# Nanobody designs against the *Schizosaccharomyces pombe* metalloprotease SPCC1442.07c

The target was the ubiquitin and WLM domain-containing metalloprotease SPCC1442.07c, possibly represented here by a single domain.

Target sequence: GSIYTFNELVVLDYPHKDRALRYLERLRDDTGIKKIMDSHRWTVPLLSEMDPAEHTRHDSKTLGLNHNQGAHIELRLRTDRYDGFRDYKTVKSTLIHQLTHNVHGEHDSSFWELFRQLTKEADAADLL

Starting nanobody (VHH): QVQLQESGGGLVQAGGSLRLSCAASGSIDRIKSMGWYRQAPGKQRELVAVILFSRLIYADSVKGRFTISRDNAKNTVYLQMDSLRPEDTAVYYCNAVLRSPNVNGYWGQGTQVTVSS

The target's site combined strand residues, including Val10, Leu46, His67, His72 and Glu74, with loop residues such as Leu12, Glu54 and Asn68. Numbering runs sequentially along each chain, not by an antibody scheme. Every structure and every effect on binding described here came from computation, not experiment.

In the starting model, the binder's CDR1 Lys32 formed salt bridges with target Glu54 and Glu74. CDR2 lay against a largely hydrophobic patch, while CDR3 met target His67. Each step edited the incumbent, the best design so far.

## 1. Positions 97 and 102

Leucine in place of Val97 and aspartate in place of Asn102, both in CDR3, ranked better. Leu97 packed against target His67 as valine had, and its longer side chain may have fitted the ring more closely. Position 102 made no lasting contact in either form, while binder Arg99 newly rested against target Glu54. Neither edit could be credited alone, and both entered the incumbent.

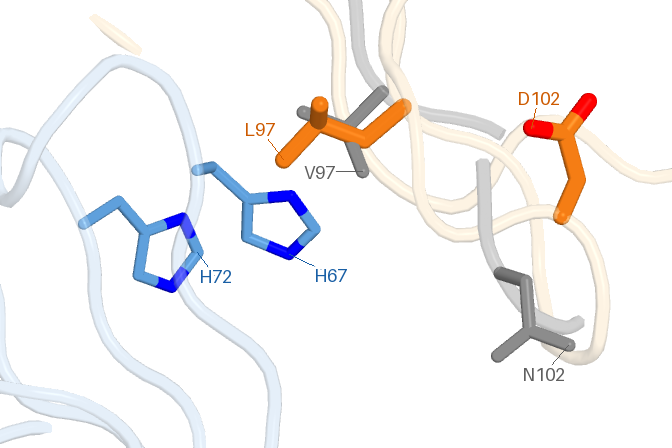
Leu97 and Asp102 with target His67 and His72, with old side chains in gray, new ones in orange and target residues in blue. Each close-up shows one of several predicted models, with close polar atoms joined by dashes; the discussion ignores those that don't recur across predictions.

## 2. Positions 57 and 99

With leucine in place of CDR2 Ile57 and histidine in place of Arg99, the modelled interface deteriorated sharply. Isoleucine had touched target Glu8, Val10 and Leu46, whereas leucine kept only Val10, suggesting that shape mattered as well as hydrophobicity. His99 still met target Glu54, but would carry little of arginine's positive charge. Binder Leu97 also reached target His72, yet the incumbent stood.

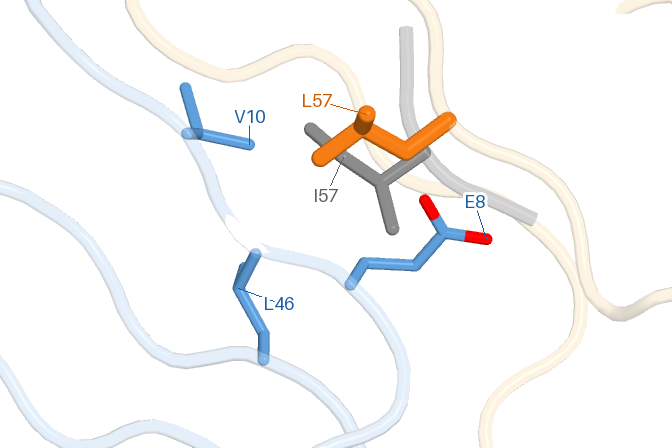
Leucine in place of Ile57, with target Glu8, Val10 and Leu46.

## 3. Positions 32 and 58

Aspartate in place of Lys32 and phenylalanine in place of CDR2 Tyr58 were predicted to weaken binding greatly. The variant could not be placed reliably on the target. Lys32 had paired with target Glu54 and Glu74, so an acid there would probably be repelled. Tyr58 had only grazed target Glu8, making charge reversal the likelier cause. Both edits were dropped.

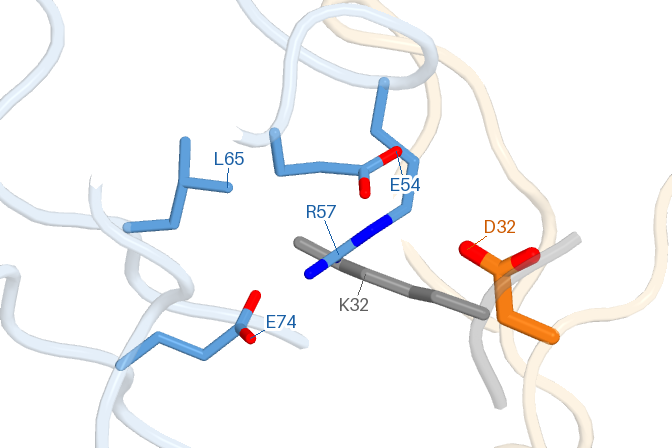
Aspartate in place of Lys32, with target Glu54, Arg57, Leu65 and Glu74.

## 4. Positions 52 and 101

Serine in place of CDR2 Leu52, with threonine in place of CDR3 Pro101, ranked far worse. Leucine had packed against target Val10 and His72, while the small, polar serine held no steady contact. Thr101 found target Thr62 and Leu65, where proline had been free. The binder shifted, gaining framework contacts but losing CDR2 packing on target Glu8, Val10 and Leu12. Leu52 may therefore have helped seat the whole loop.

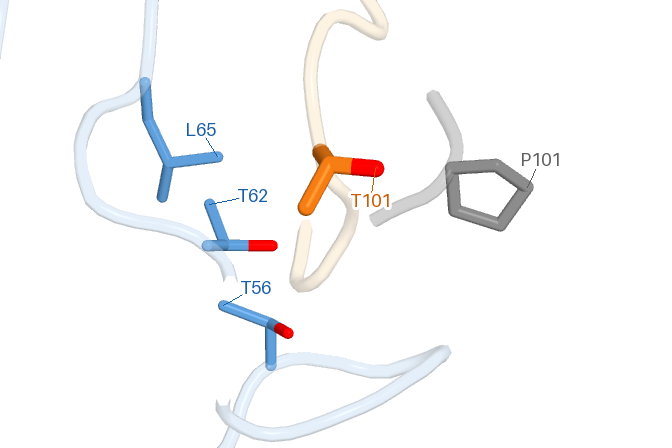
Threonine in place of Pro101, with target Thr56, Thr62 and Leu65 and the old binder overlaid on the variant's pose.

## 5. Positions 50 and 99

Tryptophan in place of CDR2 Val50 and asparagine in place of Arg99 were expected to hurt considerably. Tryptophan packed on target Leu46, which valine had only brushed, but the shorter, neutral Asn99 scarcely reached target Glu54. The salt bridge from binder framework Lys63 to target Glu8 also disappeared, possibly because the large ring displaced that part of the binder.

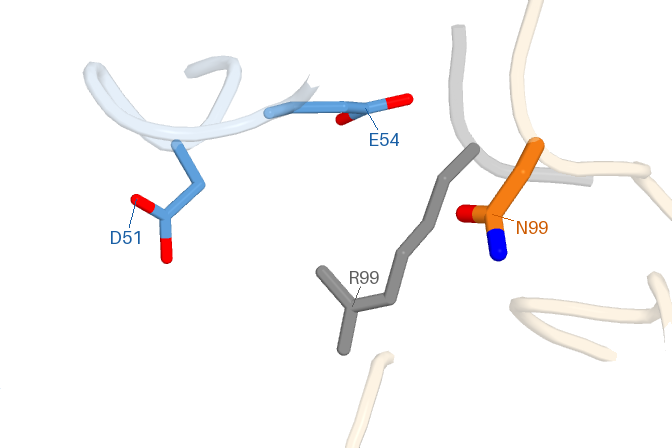
Asparagine in place of Arg99, with target Asp51 and Glu54.

## 6. Position 53

Tyrosine in place of CDR2 Phe53 was predicted to strengthen binding. Both rings packed against target Leu12, so the immediate contacts did not explain the gain. The added hydroxyl plausibly suited the polar surroundings, which included target Glu49, Asp51 and Glu54. This edit was made alone, so the improvement was its own, and it joined the incumbent.

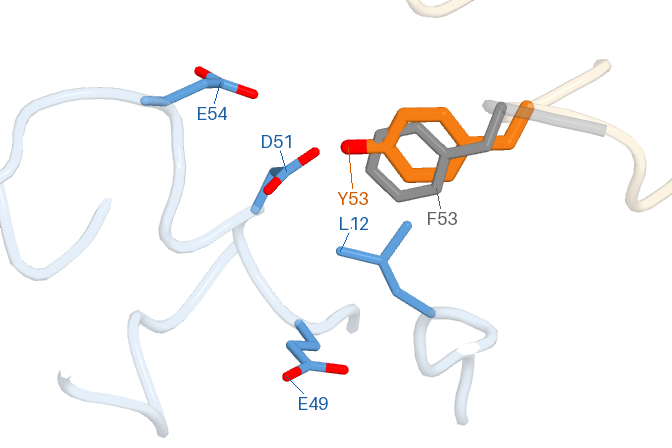
Tyrosine in place of Phe53, with target Leu12, Glu49, Asp51 and Glu54.

## 7. Positions 50 and 52

Phenylalanine in place of Val50 and histidine in place of Leu52 ranked much worse. Phe50 reached target Leu46, where valine had no steady contact. His52 stayed against target His72 and hydrogen-bonded to target Ser48, but gave up Val10. Binder Lys63 again lost target Glu8. The new contacts apparently did not repay the lost packing and charge pairing.

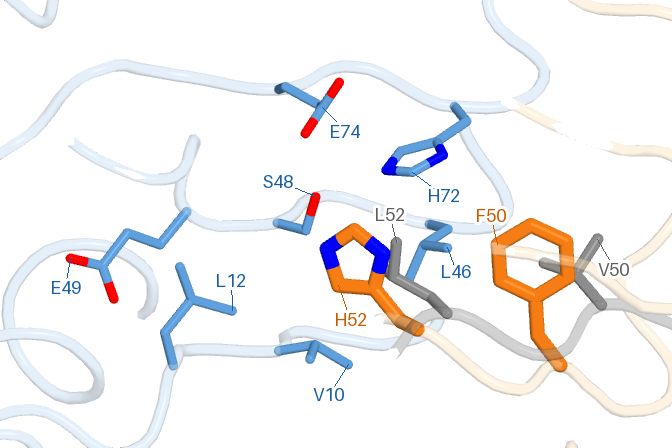
His52 and Phe50 with target Val10, Leu12, Leu46, Ser48, Glu49, His72 and Glu74.

## 8. Positions 53 and 55

The modelled interface deteriorated markedly with histidine in place of Tyr53 and phenylalanine in place of CDR2 Arg55. Position 53 still packed on target Leu12 and position 55 on target Val10, leaving the decline unexplained by contacts. A smaller ring at 53, or the loss of positive charge facing an acidic site, could have contributed.

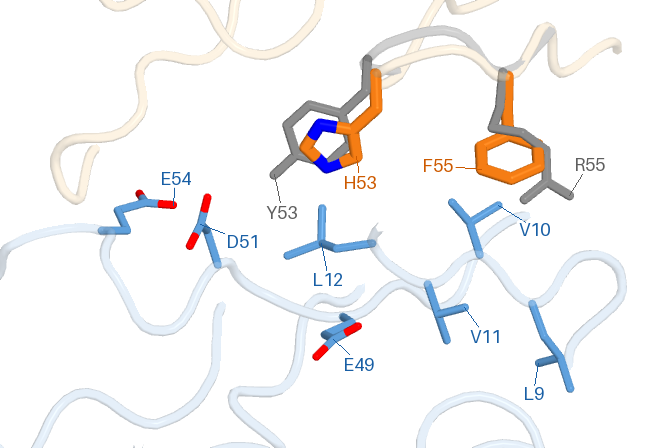
His53 and Phe55 with target Leu9, Val10, Val11, Leu12, Glu49, Asp51 and Glu54.

## 9. Positions 52 and 101

Valine in place of Leu52 and alanine in place of Pro101 were predicted to weaken binding substantially. Although hydrophobic, valine seemed too short, losing target Val10 and only skimming Leu46 and His72. Ala101 lacked proline's light touch on target His55. Neighboring binder Ser100 also lost its backbone hydrogen bond to target Glu54, perhaps because the loop had loosened.

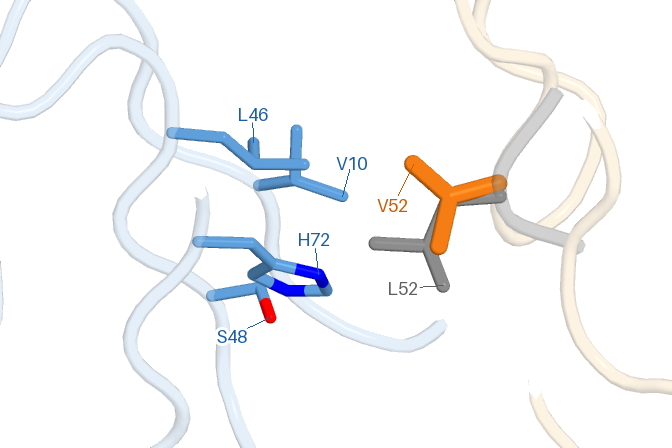
Valine in place of Leu52, with target Val10, Leu46, Ser48 and His72.

## 10. Positions 50 and 99

Tyrosine in place of Val50, together with lysine in place of Arg99, ranked far below the incumbent. Tyr50 packed on target Leu46, while Lys99 kept the charge but only grazed target Glu54 and His55. The pose shifted, bringing binder Tyr37 onto target Pro45 but separating binder Leu52 from target His72. As with the earlier aromatics at 50, the bridge from binder Lys63 to target Glu8 broke, suggesting too little room for a ring.

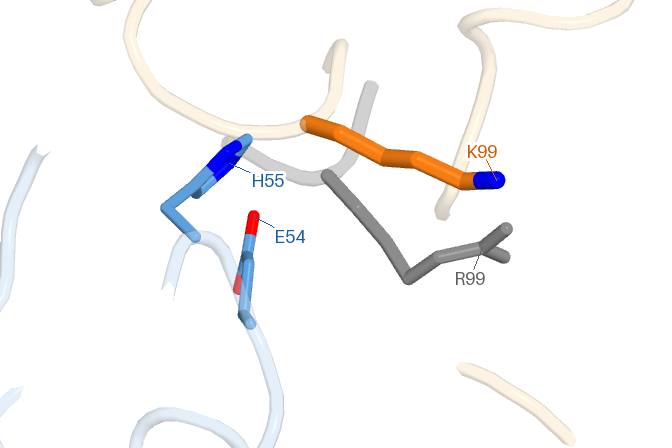
Lysine in place of Arg99, with target Glu54 and His55.

## 11. Positions 52 and 101

Proline in place of Leu52 and serine in place of Pro101 were expected to hurt badly. No trustworthy pose emerged, so new contacts could not be read. Proline would lack leucine's reach toward target Val10 and His72 and might distort CDR2. Serine, replacing a residue that lightly touched target His55, might make CDR3 more flexible.

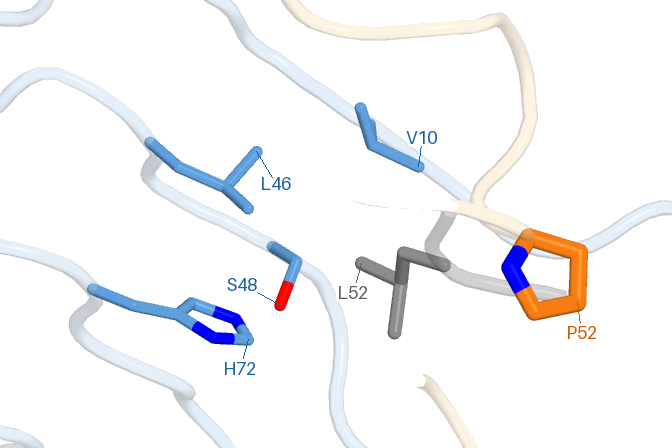
Proline in place of Leu52, overlaid on the earlier design's pose with target Val10, Leu46, Ser48 and His72.

## 12. Positions 52 and 100

With asparagine in place of Leu52 and glutamate in place of CDR3 Ser100, the design ranked far worse. Asparagine, near leucine in size but polar, made no lasting contact. Ser100 had packed against and hydrogen-bonded to target Glu54, an awkward neighbor for another acid. Glu100 instead formed a salt bridge with target Arg57 in a different pose. Either edit could have dislodged the binder.

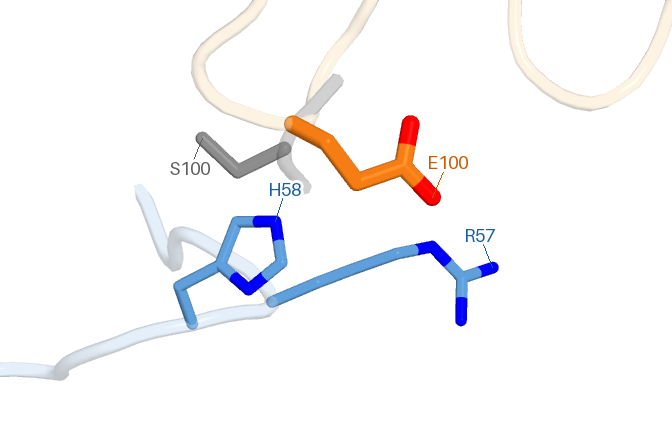
Glutamate in place of Ser100, with target Arg57 and His58 and the old binder overlaid on the variant's pose.

## 13. Positions 55 and 105

Lysine in place of Arg55 and glutamine in place of CDR3 Gly105 improved the modelled interface. Lysine preserved both the positive charge and the packing on target Val10. Where glycine had made no steady contact, glutamine hydrogen-bonded to target Asn68, amide to amide. That bond was the more visible explanation, though this step could not separate the edits. Both were carried forward.

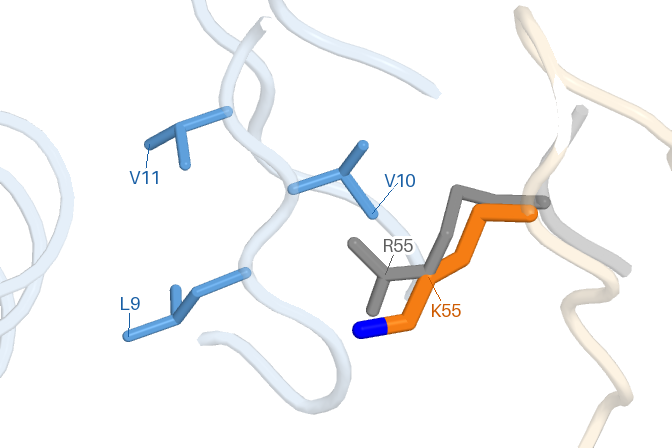
Lysine in place of Arg55, with target Leu9, Val10 and Val11.

## 14. Position 105

Serine in place of Gln105 was predicted to weaken binding. It lost the hydrogen bond to target Asn68 and only brushed that residue and His67. Binder Tyr53 and Ser100 gained hydrogen bonds to target Glu54, and binder Val103 met target Leu65, without making up the difference. This single edit suggested that glutamine's reach mattered, and Gln105 stayed.

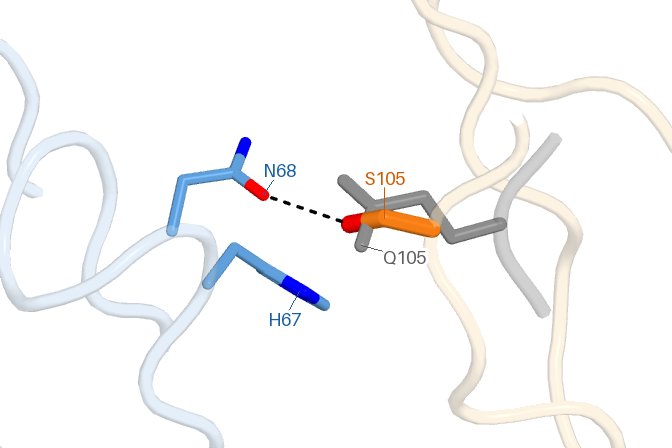
Serine in place of Gln105, with target His67 and Asn68.

## 15. Positions 57 and 99

Methionine in place of Ile57 and glycine in place of Arg99 ranked worse. Methionine retained packing on target Glu8, Val10 and Leu46, whereas glycine left target Glu54 almost untouched. Binder Val103 gained target Thr56 and Leu65. The loss was milder than in step 2, consistent with methionine covering the patch better than leucine, although the accompanying edits differed.

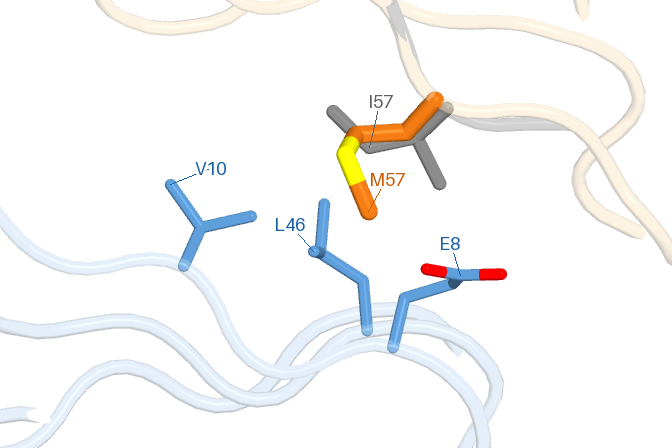
Methionine in place of Ile57, with target Glu8, Val10 and Leu46.

## 16. Position 103

Glycine in place of CDR3 Val103 left predicted binding about the same. Valine had no steady contact in the incumbent, and glycine only skirted target Leu65 and His67. The side chain apparently contributed little, and the incumbent was kept.

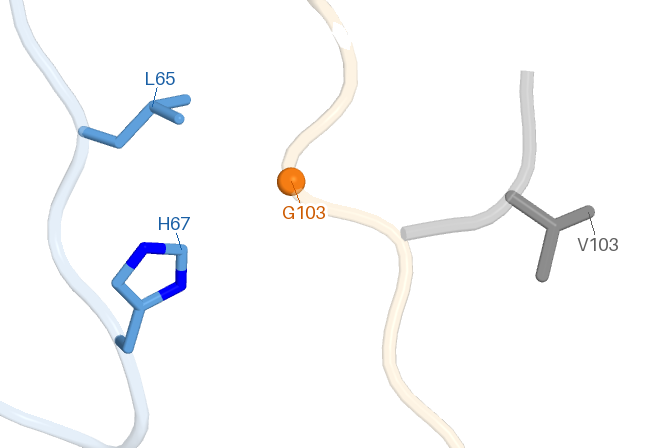
Glycine in place of Val103, with target Leu65 and His67 and the old binder overlaid on the variant's pose.

## The resulting design

The best design came from step 13 and carried Tyr53, Lys55, Leu97, Asp102 and Gln105. It ranked far better than the start, with a confidently predicted interface.

Final sequence: QVQLQESGGGLVQAGGSLRLSCAASGSIDRIKSMGWYRQAPGKQRELVAVILYSKLIYADSVKGRFTISRDNAKNTVYLQMDSLRPEDTAVYYCNALLRSPDVNQYWGQGTQVTVSS

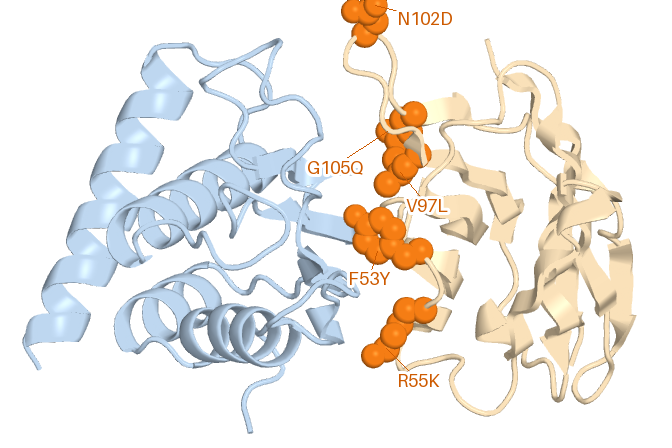
The whole final complex, with the target in pale blue, the binder in pale orange and side chains differing from the start as orange spheres.

## What this target wants from a binder

The predictions favored a hydrophobic CDR2 core, with binder Leu52 against target Val10, Leu46 and His72, and binder Ile57 against target Glu8, Val10 and Leu46. At binder position 53 they preferred tyrosine, which in the final model packed on target Leu12 and hydrogen-bonded to the backbone of Glu49. Binder Lys55 added packing on target Val10.

Positive side chains suited the acidic residues: binder Lys32 for target Glu54 and Glu74, binder Arg99 for Glu54, and binder Lys63 for Glu8. Elsewhere, the favored design set binder Leu97 against target His67 and offered target Asn68 a long polar side chain, Gln105, alongside framework Tyr37 and Trp107.

The predictions argued against aromatics at binder position 50, shorter or polar residues at 52, acids at 32 or 100, and replacing Arg99. These warnings all came from paired edits and so remained inferences. Across the steps, new contacts tended not to compensate for disturbing the CDR2 packing or the existing salt bridges.